The target is a glutaredoxin family protein from Cyanophyceae.

Target sequence: MKLILYTKPGCHLCEGLQEKLEQIQNDPESSCKFDLELRDITTREEWFLAYEYEVPVLFAAEETTTNGSKRQAEKPIPRPSPRIGVKKLEQMLQQYL

Starting minibinder sequence: NNNVSEEARRVFASQIRREIFRLAKDLRKEPGVSSEITNDLAQLKKLAKEEDMDFKAISKILEKLADALQEKYPKYSKRARYLAEEIDAFMNQ

Modelled complex:
Amino acid sequence: MKLILYTKPGCHLCEGLQEKLEQIQNDPESSCKFDLELRDITTREEWFLAYEYEVPVLFAAEETTTNGSKRQAEKPIPRPSPRIGVKKLEQMLQQYL
Amino acid sequence: NNNVSEEARRVFASQIRREIFRLAKDLRKEPGVSSEITNDLAQLKKLAKEEDMDFKAISKILEKLADALQEKYPKYSKRARYLAEEIDAFMNQ
């Protein structure tokens, strides 16, 4: 399972969410197993236009096979409260993993 | 360390000042902006000019402004609310 996090430099909301996601990822007792892909929206105009006032934006992604073709299915994850605790974030993520 | 915190505060205040003035500039181009919105923007600009920026006051006015913008100017409402959230995140880190 992969999580995609859209971020930008200097985004304090983004830094807060990333730190909590990394805590979950690095916790050996956590049932949430995922790879974290960071996407800096300043590196692509289409991302910047879409997410400049939306970041942090989080997706759950998994590969699916349809007709022998592989594709990545991406589900938007609702933006958590900036004050969400790590445990609550972990519980929320279990619904998408 | 106080010096690191003061530098981070200065950099952030500069960012907030630019965003407030940009928001005010863009909204001036819109017809029919209410006196409530105009007054909130004037307050924001006054506070944003201060060297010792009052982030808490600015965040509260941005939230009020976002509510006032929501029905007629939803894109500007989103910009104001995002900025208030960034300020709150900065103050609570």

All the structures and outcomes here come from computational prediction, and none has been measured.

Could changing the binder's lysine 78 to isoleucine give it a tighter hold on the target? No, the predicted hold is looser. Lys78, on the binder's fourth helix, lies against the target's Glu54 and forms a salt bridge with it. Isoleucine has no charge to offer that acid, which may be why the model can no longer place the binder with confidence.

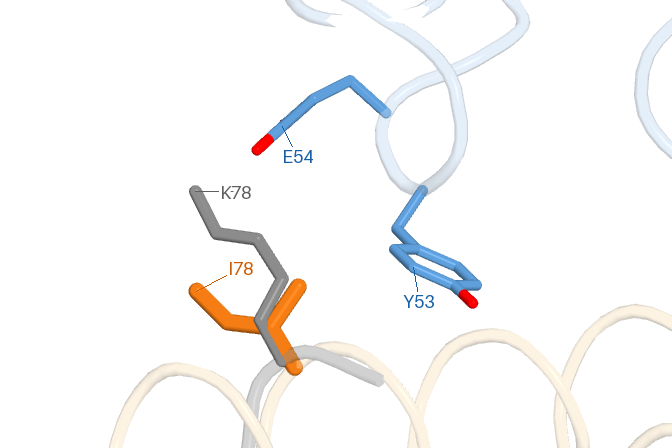
Lysine 78 to isoleucine near the target's Tyr53 and Glu54, with the old side chain in gray, the new one in orange and target residues in blue. The close-ups each come from a single predicted structure, whose polar contacts are dashed; the text counts only contacts that most of the models share.

How does changing tyrosine 82 to phenylalanine and glutamate 86 to glutamine affect affinity? It probably lowers it sharply. On the same helix, Tyr82 rests against the target's Leu13, Tyr53 and Val55. Glu86 touches Cys11, His12 and Leu13 and hydrogen bonds to the backbone of the latter two. Removing a hydroxyl and a charge together leaves no reliable pose, and this round cannot separate their effects.

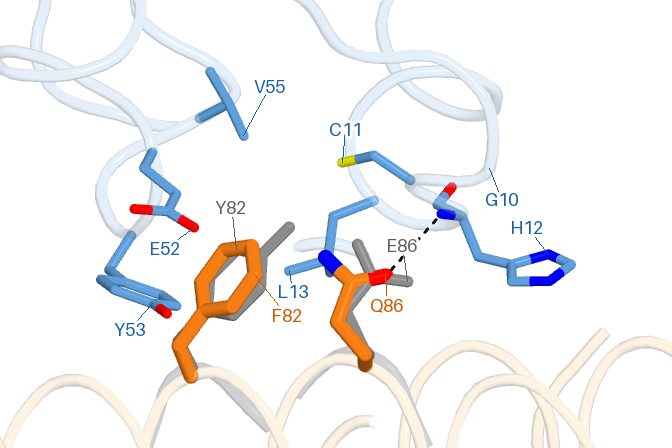
Tyrosine 82 to phenylalanine and glutamate 86 to glutamine, with target residues including His12, Leu13, Tyr53 and Val55.

Which direction does affinity move when arginine 79 and glutamate 85 both become phenylalanine? Steeply downward, the model predicts. The binder's Arg79 stacks against the target's Tyr53 and hydrogen bonds to it, while Glu85 touches Leu13 and pairs with the target's own Arg79. Bulky rings can make neither polar link, and the binder's position becomes uncertain.

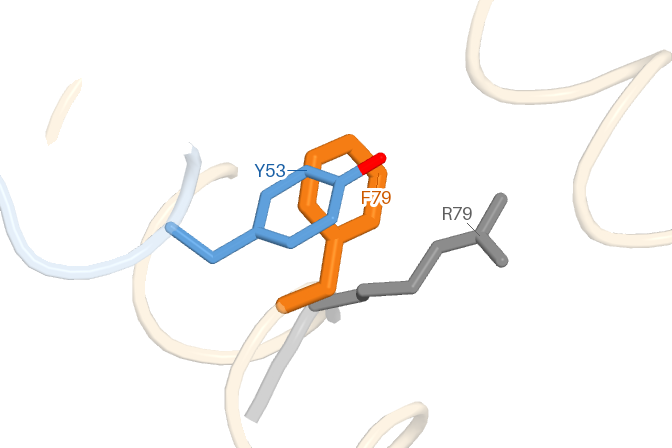
Arginine 79 to phenylalanine beside the target's Tyr53, laid onto the earlier design's pose.

Could arginine 22 to isoleucine, glutamate 85 to valine and asparagine 92 to tryptophan tighten the hold? No, a much looser hold is expected. Arg22, on the binder's first helix, forms a salt bridge with the target's Glu52 and a hydrogen bond with Tyr53, while Asn92 only grazes the target's Arg83. The changes remove the charges at 22 and 85 and add bulk at 92. No dependable pose emerges to show which matters most.

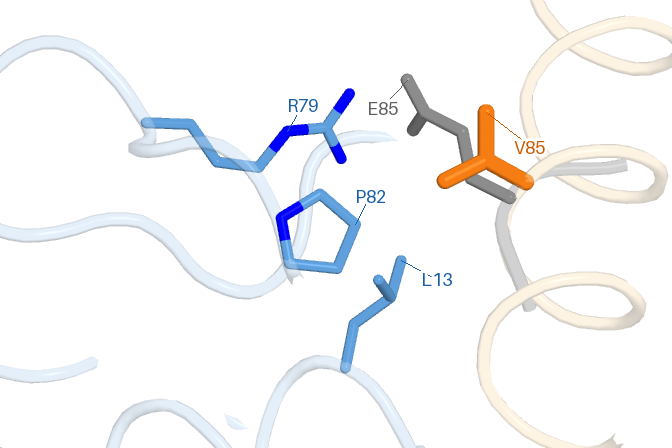
Glutamate 85 to valine near the target's Leu13, Arg79 and Pro82.

How do glutamate 85 to lysine and glutamate 86 to proline change affinity? They probably reduce it greatly, and the model settles on no clear complex. Lysine brings a positive charge toward the target's Arg79. Proline cannot make Glu86's hydrogen bonds to the target backbone and tends to disrupt helices, so either could be responsible.

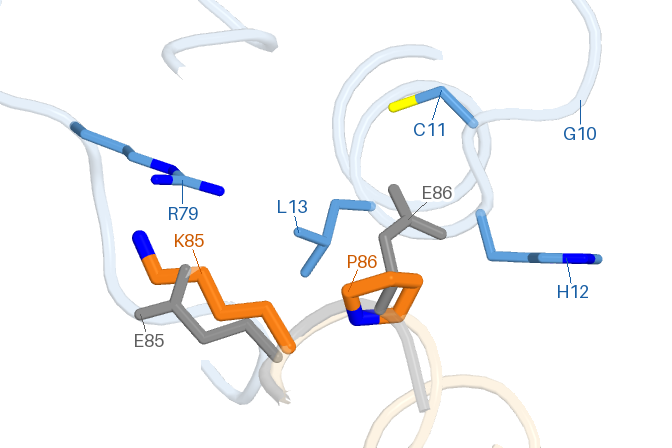
Glutamate 85 to lysine and glutamate 86 to proline, laid onto the earlier pose beside the target's Cys11, His12, Leu13 and Arg79.

Where does affinity go with tyrosine 82 to lysine, glutamate 85 to arginine and asparagine 92 to aspartate? Far downward in the prediction, with no trustworthy pose. Lysine puts a charge where a ring met the target's Leu13, Tyr53 and Val55, and arginine at 85 may repel the target's Arg79. Whatever Asp92 might gain near the target's Arg83 is not enough.

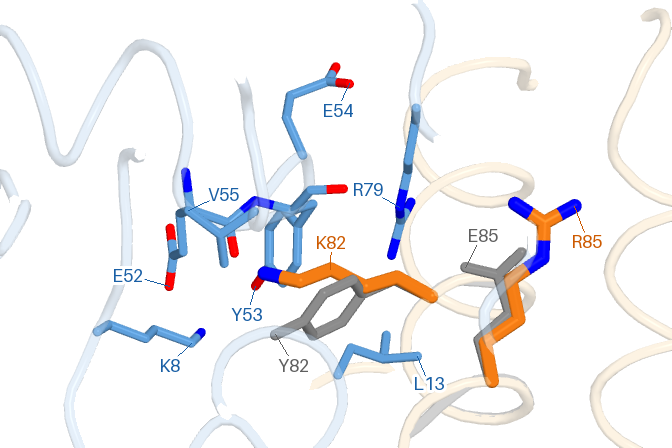
Tyrosine 82 to lysine and glutamate 85 to arginine, laid onto the earlier pose near the target's Leu13, Tyr53, Val55 and Arg79.

Could glutamate 86 to alanine give a tighter hold? No, the modelled hold is far looser, and this change alone makes the pose uncertain. The target's His12 and Leu13 sit at the start of a helix, where exposed backbone NH groups welcome a negative charge. Glu86 appears to cap that helix, a job alanine cannot do.

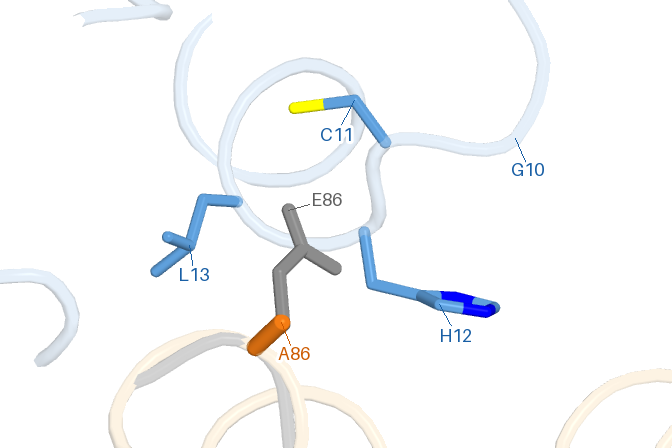
Glutamate 86 to alanine, laid onto the earlier pose beside the target's Gly10, Cys11, His12 and Leu13.

How does tyrosine 82 to phenylalanine, on its own, change affinity? It probably raises it, and this becomes the best design so far. The ring still meets the target's Leu13, Tyr53 and Val55, so this largely nonpolar patch may simply prefer it without a hydroxyl. The result also points to glutamine at 86 as the problem in the second round.

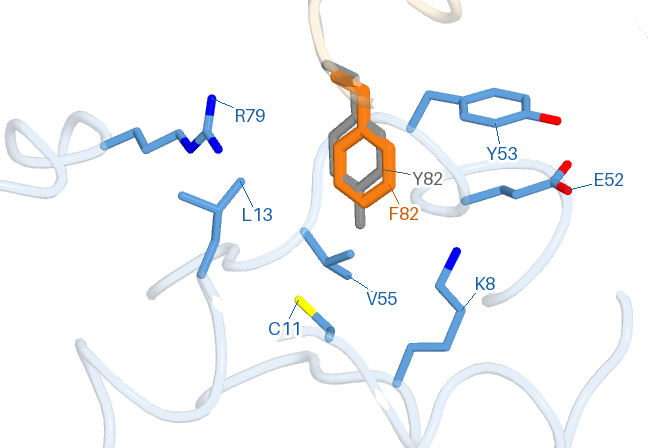
Tyrosine 82 to phenylalanine among target residues including Leu13, Tyr53 and Val55.

Which way does affinity move with lysine 49 to glutamate and phenylalanine 82 back to tyrosine? Downward, by prediction. Position 49, on the binder's second helix, has no lasting contact with the target in either form, and Tyr82 touches the same residues as Phe82. The drop fits a preference for phenylalanine, though Glu49 may contribute. Phe82 stays.

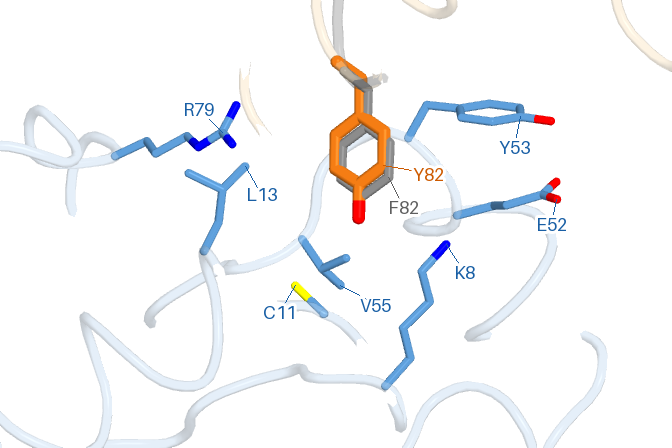
Phenylalanine 82 to tyrosine beside the target's Leu13, Tyr53 and Val55.

Could asparagine 92 to valine tighten the hold? No, it is predicted to loosen it. Asn92, near the end of the binder's fourth helix, brushes the target's Arg83, whereas valine finds no consistent partner in this design. So faint a contact hardly explains the loss.

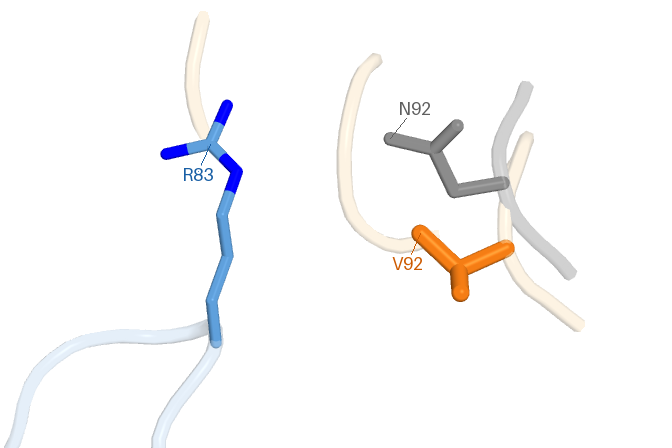
Asparagine 92 to valine near the target's Arg83.

How do arginine 79 to glutamine and glutamate 85 to leucine change affinity? They probably raise it, and both carry forward. Gln79 still leans on the target's Tyr53, without the hydrogen bond. Leu85 gives up the salt bridge to the target's Arg79 but nestles against Leu13 and Pro82.

Other contacts shift too. The binder's Phe82 trades Leu13 for Cys11, and Asp88 reaches the target's Pro82. Glu86 stops packing against Leu13, and Arg22 loses its salt bridge to Glu52. Better nonpolar packing may outweigh the lost polar links, though neither change is tested alone.

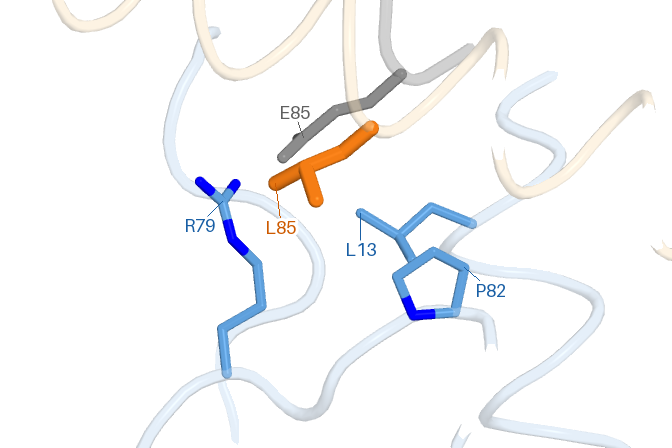
Glutamate 85 to leucine among the target's Leu13, Arg79 and Pro82.

Which direction does affinity take with phenylalanine 21 to leucine and asparagine 92 to valine? Upward, the model says, making this the best design so far. Position 21, on the binder's first helix, has no regular target contact before or after. Val92 now packs against the target's Arg83, which it did not do earlier. Its value may depend on the surrounding changes, or the gain may come from Leu21.

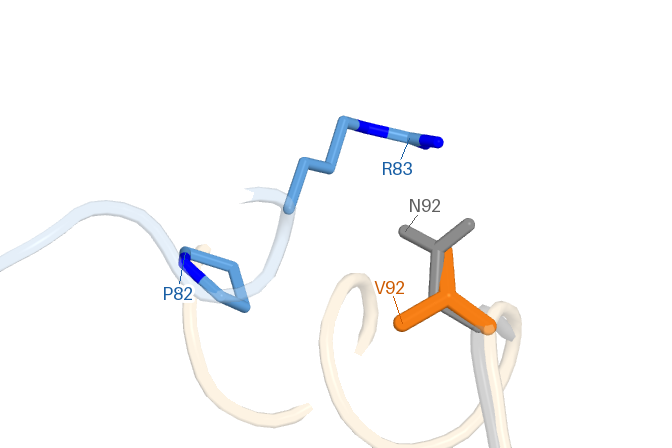
Asparagine 92 to valine beside the target's Pro82 and Arg83.

Could phenylalanine 82 to tyrosine and alanine 84 to serine give a tighter hold? No, the predicted hold stays similar, and neither change is kept. Tyr82 preserves the ring's contacts with the target's Cys11, Tyr53 and Val55, and position 84 stays out of the interface. The binder's Asp88 loses a salt bridge to the target's Arg83, at no evident overall cost.

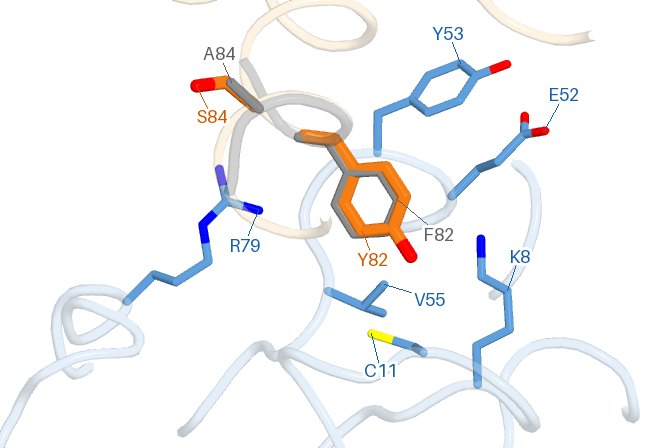
Phenylalanine 82 to tyrosine and alanine 84 to serine, with target residues including Cys11, Tyr53 and Val55.

How do phenylalanine 12 to histidine and leucine 85 to glutamine affect affinity? They probably cut it severely, leaving the binder without a convincing pose. Phe12, on the binder's first helix, rests on the target's His12, and Leu85 covers the target's Leu13 and Pro82. Both replacements are more polar, so lost nonpolar packing at either site is a plausible cause.

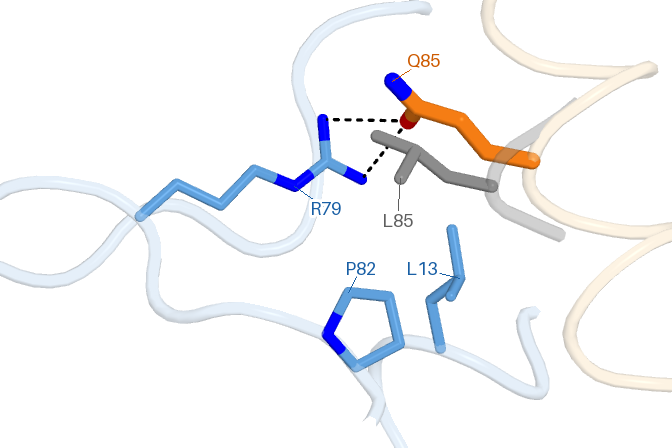
Leucine 85 to glutamine near the target's Leu13, Arg79 and Pro82.

Which way does affinity go with glutamate 86 to aspartate and alanine 89 to leucine? Sharply downward in the computation, again without a secure pose. Aspartate keeps the charge but may be too short to reach the backbone of the target's His12 and Leu13. Ala89 fits against those same residues, where leucine may be too large.

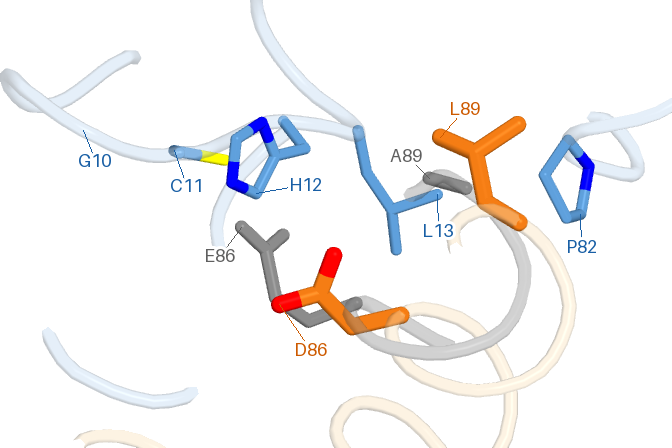
Glutamate 86 to aspartate and alanine 89 to leucine, with target residues including Cys11, His12, Leu13 and Pro82.

Could phenylalanine 82 to tyrosine, with no other change, tighten the hold? No, a much looser hold is predicted. The ring keeps the target's Tyr53 and Val55 but loses Cys11, while the binder's Lys78 gains a contact with Tyr53. The hydroxyl may nudge the ring out of place. Yet the same change was about neutral alongside Ser84, a difference the contacts do not fully explain.

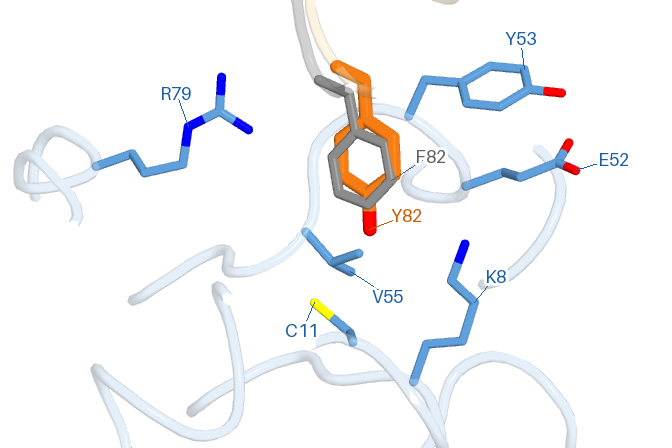
Phenylalanine 82 to tyrosine near the target's Cys11, Tyr53 and Val55.

How do serine 34 to proline, alanine 84 to serine and aspartate 88 to glutamate change affinity? They probably raise it, and all three are kept. Neither position 34, in a binder loop, nor position 84 engages the target. Asp88 packed against the target's Pro82 and Arg83 and formed a salt bridge with the latter, whereas Glu88 only skims them. The contacts do not account for the gain, which might come from within the binder, such as proline stiffening the loop.

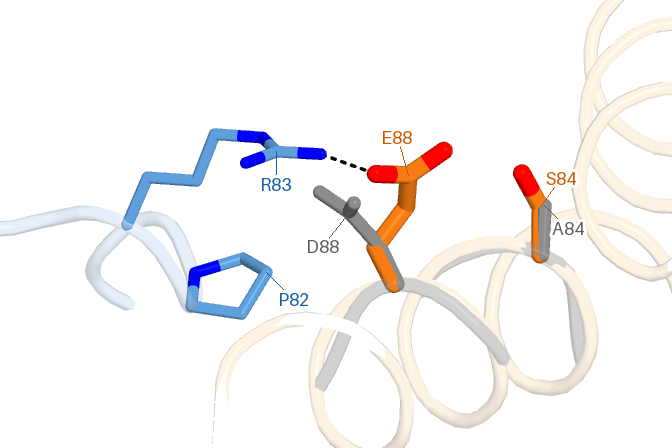
Aspartate 88 to glutamate and alanine 84 to serine, with the target's Pro82 and Arg83.

That design is the best overall, with a confidently modelled interface and a predicted affinity far above the starting design's. It carries Leu21, Pro34, Gln79, Phe82, Ser84, Leu85, Glu88 and Val92.

Final sequence: NNNVSEEARRVFASQIRREILRLAKDLRKEPGVPSEITNDLAQLKKLAKEEDMDFKAISKILEKLADALQEKYPKYSKQARFLSLEIEAFMVQ

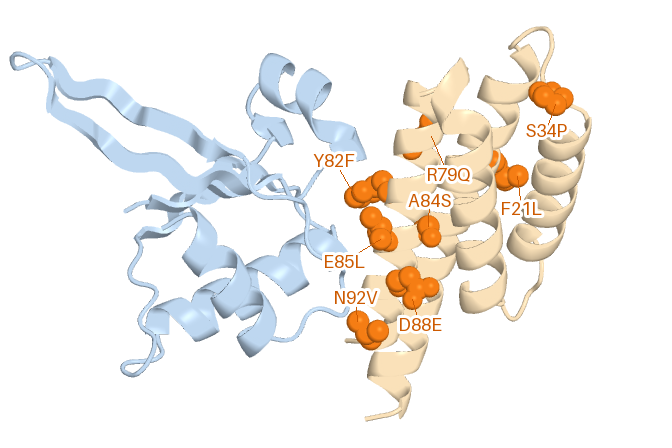
The final complex, with the target in pale blue, the binder in pale orange and the side chains that differ from the start as orange spheres.

For this target, the predictions favor a binder helix with two charged anchors: Glu86, hydrogen bonded to the backbone of the target's His12 and Leu13, and Lys78, paired with Glu54. Between them, they favor nonpolar side chains, with phenylalanine at 82 against the target's Cys11, Tyr53 and Val55, and leucine at 85 against Leu13 and Pro82. Leu85 was introduced together with Gln79, which rests on Tyr53.

The binder's Phe12, small Ala89 and Phe90 gather around the target's His12, and Gln93 hydrogen bonds to it. Val92 packs on the target's Arg83, though its benefit depends on context. The starting salt bridges from binder positions 22 and 85 appear dispensable.

The predictions argue most clearly against replacing Glu86, stripping the charge from Lys78 or restoring the hydroxyl at 82 on its own. Positive charges at 82 or 85, polar replacements for Phe12 or Leu85, and extra bulk at 89 also look unfavorable, though these were tried only in combinations.